Substitutions in a minibinder against an Actinomyces death-on-curing family protein

Target sequence: MTTDPSDKLFEFAVCYARTECSGSLISEHKLRSACGRPFQTFDGSLLHPTVVSQAAALLEGIVLAHAFDDGNKRTGWMTLIYFLACHRQTLRGISDAEGEEVVVSVVTHNLPLADFAGWIAQHLVPLTE

Starting binder sequence: SDSTASDFAKLVYIALKIAYKKNDKNPDDRKELREIFALIEREYPDEPLYEKVKEAYEKVMSQ

Predicted complex (target, then binder):
């Protein structure tokens, strides 16, 4: 049986939320739906065609799902970082305040998702030199 | 100040906890964990989480 790639994202999010945020999973189906967003297809094509657009959709999905009783923003952020690391990428040059601000802007719809993907691309570097 | 190094250390720590809970013996997964831990050890030895990451790594590799 082929492992669903969204299962790795789901496992990471649950473990991170519990370990770092004391957050308990209150809706499994909402989190699984959010973790599936990077891989969504329509008519055989990816809905989010680039790694950065997939990462953006993932973060938005996790935070808006509110699948944890606490730590949804932090878990969304860290699951985005994990997703990028699975693609041998990371983000650089972002303060804690900047990261918090951009997440709020995305989930309040003050920053369009495509512009958030562009912001990710601006900070994206290879994980190794 | 750059917080992404701290975030990377946290993600590695969580990945190691998952591997330990699953008793993950997959050679490709373990190779990846070795490579990522070597990166932490080389680039981020001064991270506050370094000792927790190292301890978790050693537990996984001794399974």
């Amino acid at each position: 049986m082929t492992t669903d790639p969204s299962d790795k994202l789901f496992e990471f999010a649950v473990c991170y939320a519990r370990t770092e945020c004391s957050g308990s999973l209150i809706s499994e189906h909402k989190l699984r739906s959010a973790c599936g967003r990077p891989f969504q297809t329509f008519d055989g094509s990816l809905l989010h065609p680039t790694v950065v657009s997939q990462a953006a959709a993932l973060l938005e999905g996790i935070v808006l799902a509110h699948a944890f009783d606490d730590g949804n923003k932090r878990t969304g952020w860290m699951t985005l970082i994990y997703f990028l690391a699975c693609h041998r990428q990371t983000l650089r040059g972002i303060s804690d305040a900047e990261g918090e601000e951009v997440v709020v802007s995305v989930v309040t719809h003050n920053l369009p998702l495509a512009d958030f993907a562009g912001w990710i691309a601006q900070h994206l570097v290879p994980l190794t030199e | 100040s750059d917080s992404t190094a701290s975030d990377f250390a946290k993600l590695v720590y969580i990945a190691l906890k998952i591997a330990y809970k699953k008793n993950d013996k997959n050679p490709d997964d373990r190779k990846e964990l070795r490579e990522i831990f070597a990166l932490i050890e080389r680039e981020y030895p001064d991270e506050p989480l370094y000792e927790k990451v190292k301890e978790a790594y050693e537990k996984v590799m001794s399974q």

The site is a largely nonpolar helical surface of the target, including F12, Y16, M78, I81 and Y82, bordered by the charged E11, R88, R92 and D96. The binder lays its first helix across this surface, while its second reaches target R88 and L127. All structures and binding outcomes are computed predictions, not measurements. Each design is compared with the parent sequence, the best one so far.

The predicted effect of D7L/I14Y is much weaker binding. In the parent's first helix, D7 hydrogen-bonds to target W77, and I14 rests against target F12, C15, Y16 and T19. The variant cannot be placed reliably. Loss of the hydrogen bond or crowding by tyrosine could be responsible.

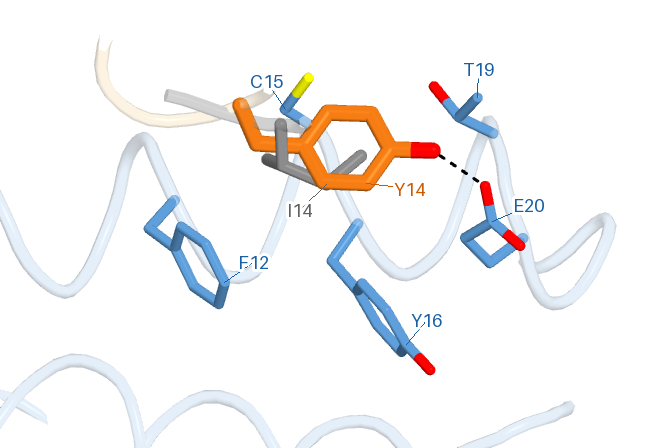
I14Y beside target F12, C15, Y16, T19 and E20, with the old side chain gray, the new one orange and target residues blue. In every panel, a dashed line is a polar contact in that particular model; the description keeps to bonds found in a majority of the models.

For K22Y, predicted binding moves downward. Binder K22, in the first helix, forms a salt bridge with target E11. The variant's position is uncertain, but a neutral tyrosine would forfeit that charge pairing.

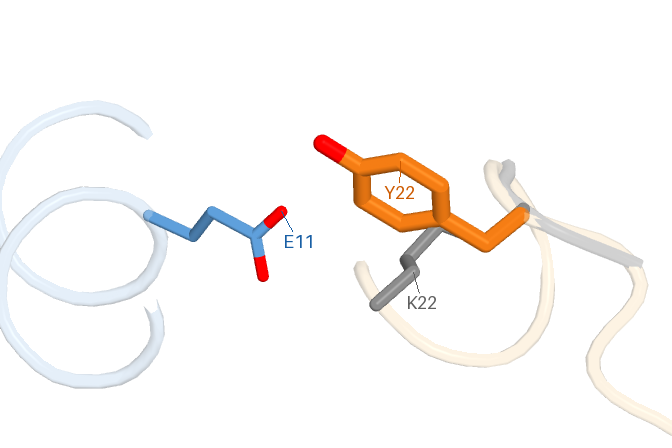
K22Y overlaid on the parent pose, near target E11.

The binder receives D2Y/Y13T, and the computed outcome is a decline. Binder D2 only grazes the target loop from R92 to I94, and binder Y13 makes no lasting contact. With no dependable model of the variant, the contacts do not explain the loss.

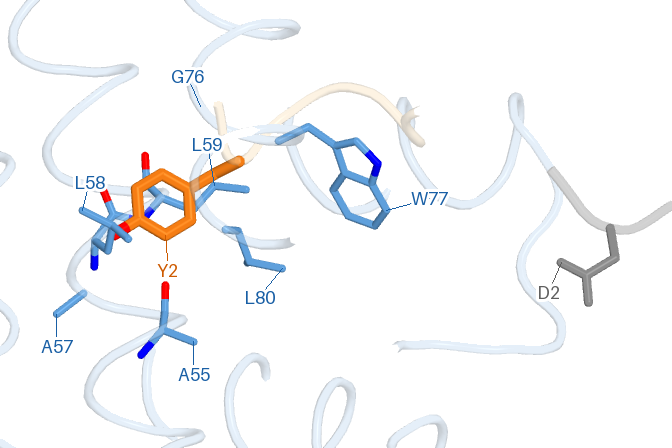
D2Y overlaid on the parent pose, with target residues including L58, L59, W77 and L80.

If D29W is introduced, binding is expected to suffer. Binder D29, in the second helix, lies just within reach of target K8. No clear binding mode emerges for the variant, though replacing an acid with a bulky ring may remove a useful attraction to the lysine.

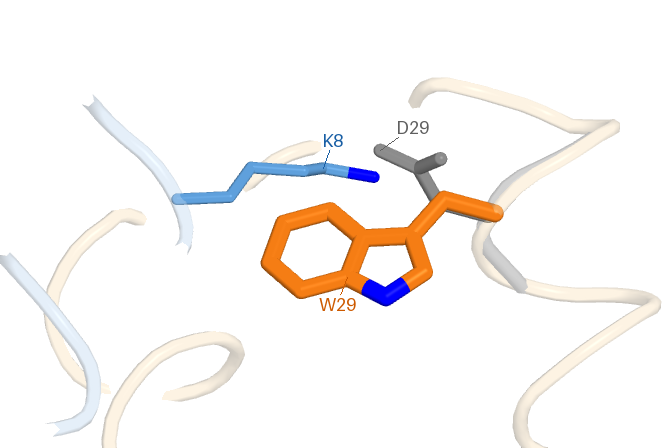
D29W overlaid on the parent pose, near target K8.

I14E/D29G is predicted to make the binder bind far worse, and its placement is unresolved. Glutamate would put a charge where binder I14 meets target F12 and Y16, while glycine removes the acid near target K8 and may loosen the second helix. Either could contribute.

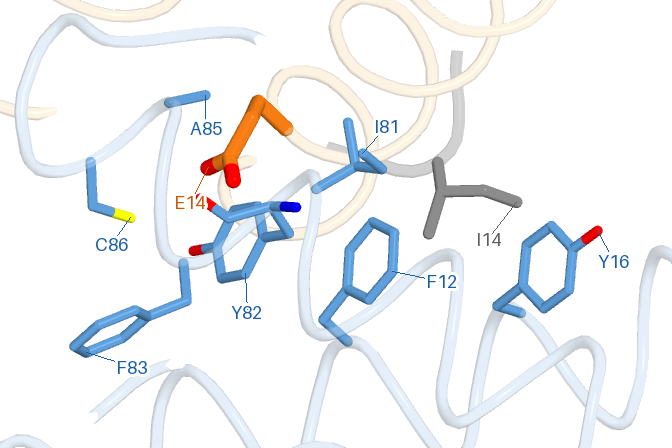
I14E overlaid on the parent pose, with target residues including F12, Y16, I81 and Y82.

The expected effect of D2K/K22E is weaker binding. The modelled complex is unreliable, but glutamate at binder position 22 would face target E11, turning a salt bridge into a repulsion. The charge reversal at the peripheral binder position 2 may also play a part.

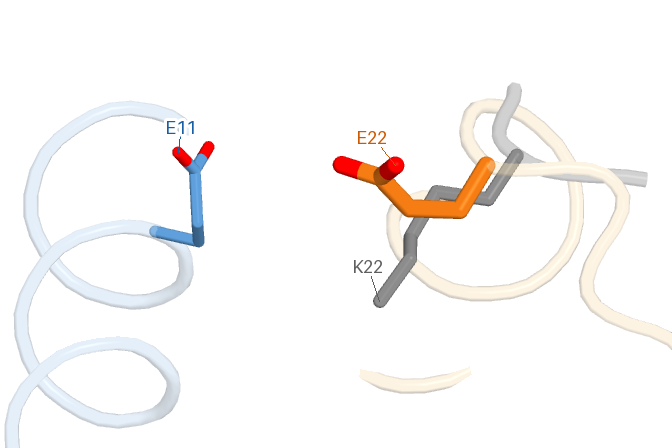
K22E beside target E11.

For E32L, predicted binding moves sharply upward. Binder E32 has no stable target partner, whereas leucine reaches from the second helix to target A85, C86 and R88, probably providing a nonpolar anchor. The binder also shifts: its L11 trades target A85 for M78, its K17 hydrogen-bonds to target T19, and its T4 releases target L91. This design becomes the parent sequence.

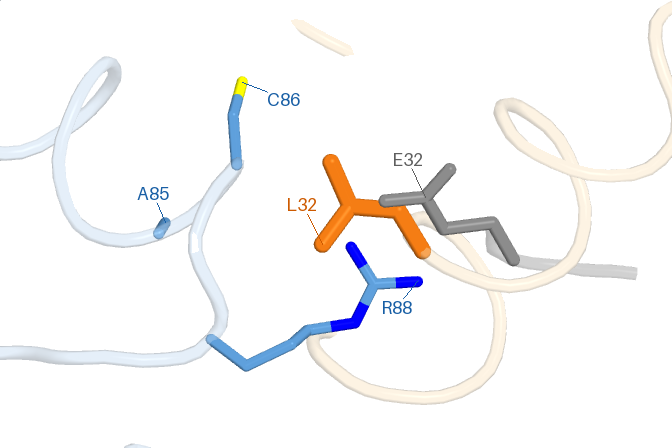
E32L beside target A85, C86 and R88.

The binder receives L32H/R42D, and the computed outcome is a steep decline, with no trustworthy arrangement of the complex. The more polar histidine plausibly fits poorly where leucine lies against target A85 and C86. Binder R42 only brushes target T128, but its replacement cannot be excluded as a cause.

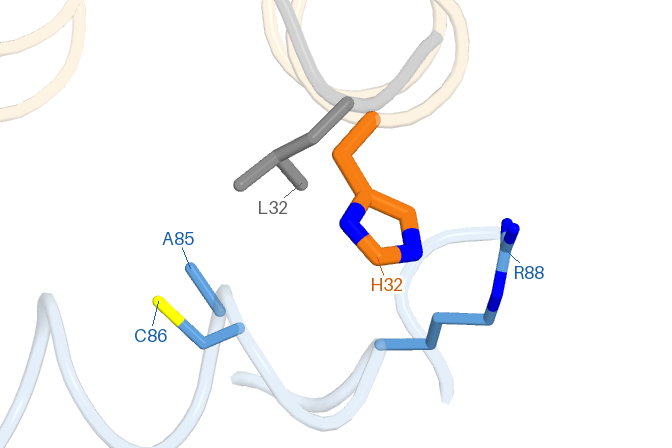
L32H beside target A85, C86 and R88.

K10M/L11A is predicted to make the binder bind better. In the first helix, methionine gives up the salt bridge from binder K10 to target E20, but still touches that residue and adds target Y16 and M78. Alanine keeps the contacts of binder L11 with target F12, I81 and Y82, though not M78. Binder T4 regains target L91, while contacts with target T19 are lost. A smaller side chain beside a flexible nonpolar one may seat the helix better, although neither is tested alone. Both substitutions are carried forward.

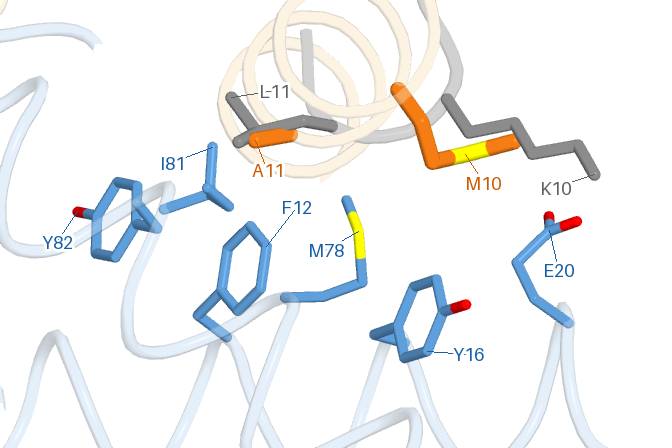
K10M/L11A beside target F12, Y16, E20, M78, I81 and Y82.

The predicted effect of A11K is much weaker binding. Binder A11 faces target F12, I81 and Y82, where a long, charged side chain would presumably be costly to bury. The variant finds no convincing position on the target.

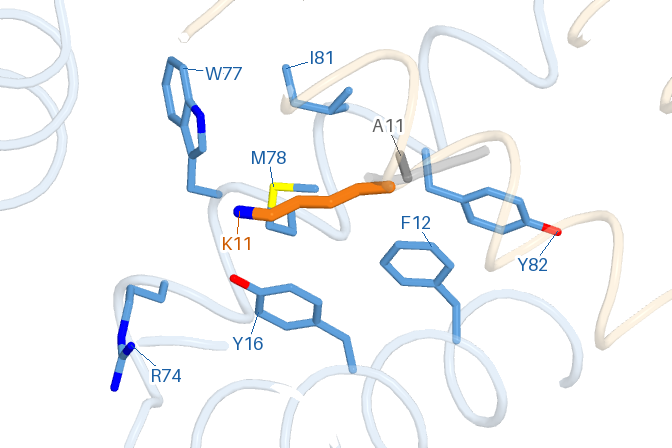
A11K overlaid on the parent pose, with target residues including F12, M78, I81 and Y82.

For L39F, predicted binding moves upward. Leucine in the binder's second helix touches target L127, and phenylalanine extends the contact to target T90, suggesting that the ring covers this edge more fully. Binder E43 also gains a salt bridge with target R92, while binder I18 loses contact with target E11. L39F joins the parent sequence.

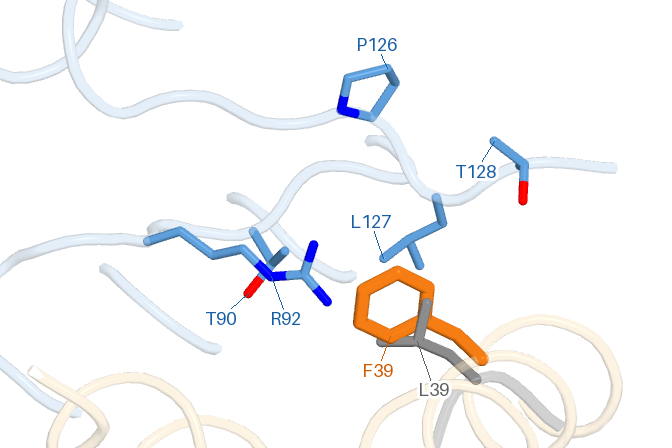
L39F beside target T90, R92, P126, L127 and T128.

The binder receives T4I/F8Q, and computed binding is essentially unchanged. Isoleucine stays against target L91 and I94 but loses threonine's hydrogen bond to the L91 backbone and its contact with target R92. Glutamine replaces the ring's packing against target T90 and L127 with a hydrogen bond to T90. These first-helix changes may be individually mild or may offset each other, and neither is kept.

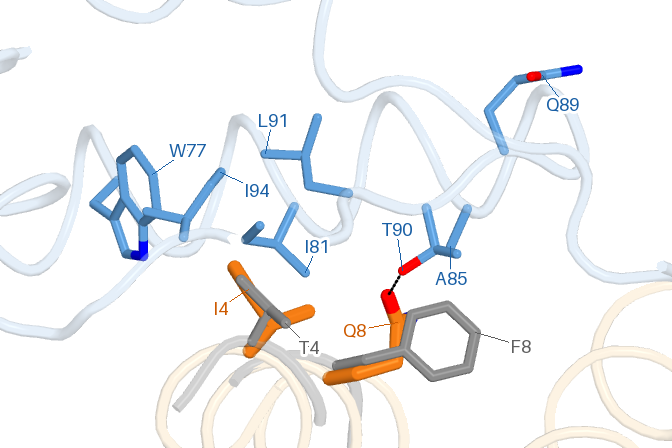
T4I/F8Q with target residues including T90, L91 and I94.

If S1N is introduced, no appreciable change in binding is expected. The binder's first residue skims target I94 and S95, and asparagine adds only a glancing approach to target D96, apparently too little to matter. The parent sequence stands.

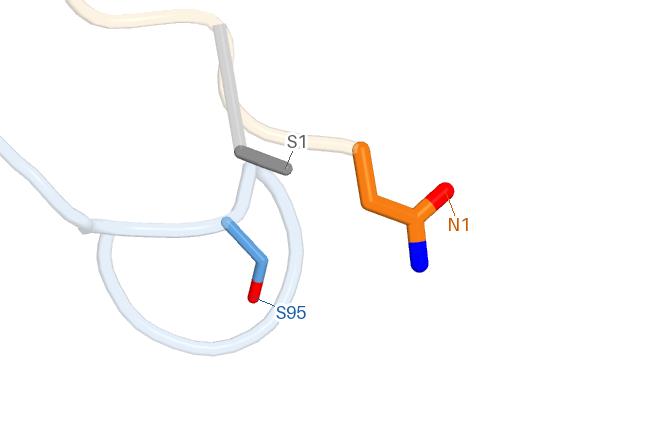
S1N near target S95, with the parent overlaid on the new pose.

Y44D is predicted to leave binding about the same. This binder loop position exchanges a hydrogen bond to target R92 for a salt bridge, but binder E43 loses its own bridge to that arginine. One acid may simply replace the other, and Y44 is retained.

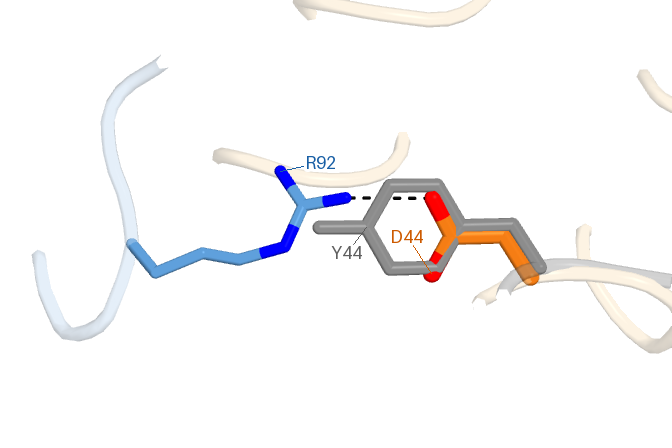
Y44D beside target R92.

D7F is expected to make binding neither stronger nor weaker. Phenylalanine lies against target W77, M78 and I81 and removes a negative charge near target D96. However, the hydrogen bond to target W77 disappears, as do those from binder T4 and Y44. Gains and losses appear to balance, and D7 stays.

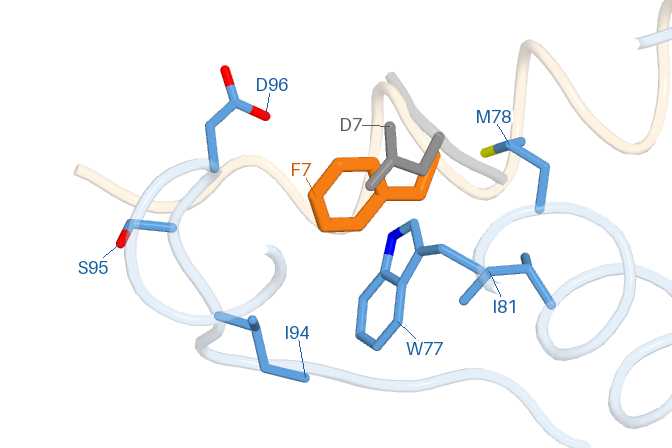
D7F with target residues including W77, M78, I81 and D96.

For K22H, predicted binding holds level. Histidine replaces the salt bridge to target E11 with a hydrogen bond, and binder K21 takes up the charge pairing. This compensation may explain why histidine is tolerated where tyrosine, in an earlier parent, is not. The substitution is not adopted.

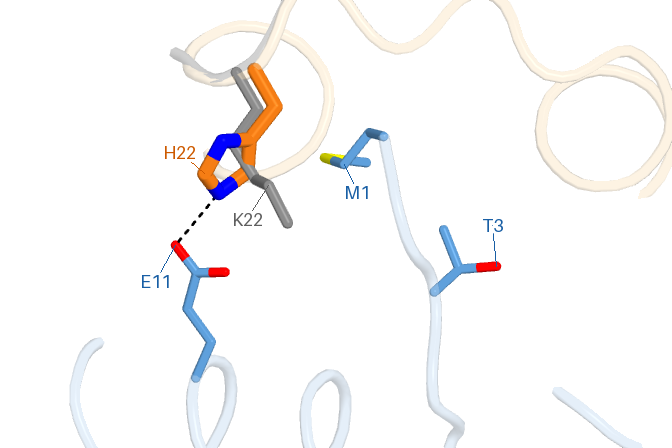
K22H beside target M1, T3 and E11.

The best design carries K10M/L11A/E32L/L39F. Its interface is modelled with confidence, and it is predicted to bind far better than the starting binder.

Final binder sequence: SDSTASDFAMAVYIALKIAYKKNDKNPDDRKLLREIFAFIEREYPDEPLYEKVKEAYEKVMSQ

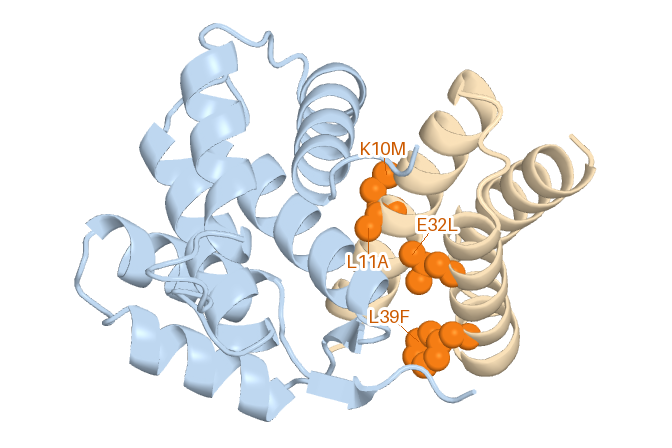
The final complex, with the target pale blue, the binder pale orange and side chains that differ from the start as orange spheres.

The predictions favor a nonpolar face on the binder's first helix, with M10, a small A11, I14 and I18 covering the target surface around F12, Y16, M78 and Y82. On the second helix they favor leucine at position 32, against target C86 and R88, and phenylalanine at 39, against target T90 and L127. At the rim, the favored design pairs opposite charges: binder K22 with target E11, binder D24 and D29 with target K8, binder E35 with target R88, and binder E43 with target R92.

Binder positions 1, 7 and 44 accept the alternatives tried, as do 4 and 8 together, and position 22 accepts histidine. The predictions argue against lysine at binder position 11, tyrosine at 22 and tryptophan at 29. On the less direct evidence of paired substitutions, they also disfavor tyrosine or glutamate at 14, glutamate at 22 and histidine at 32.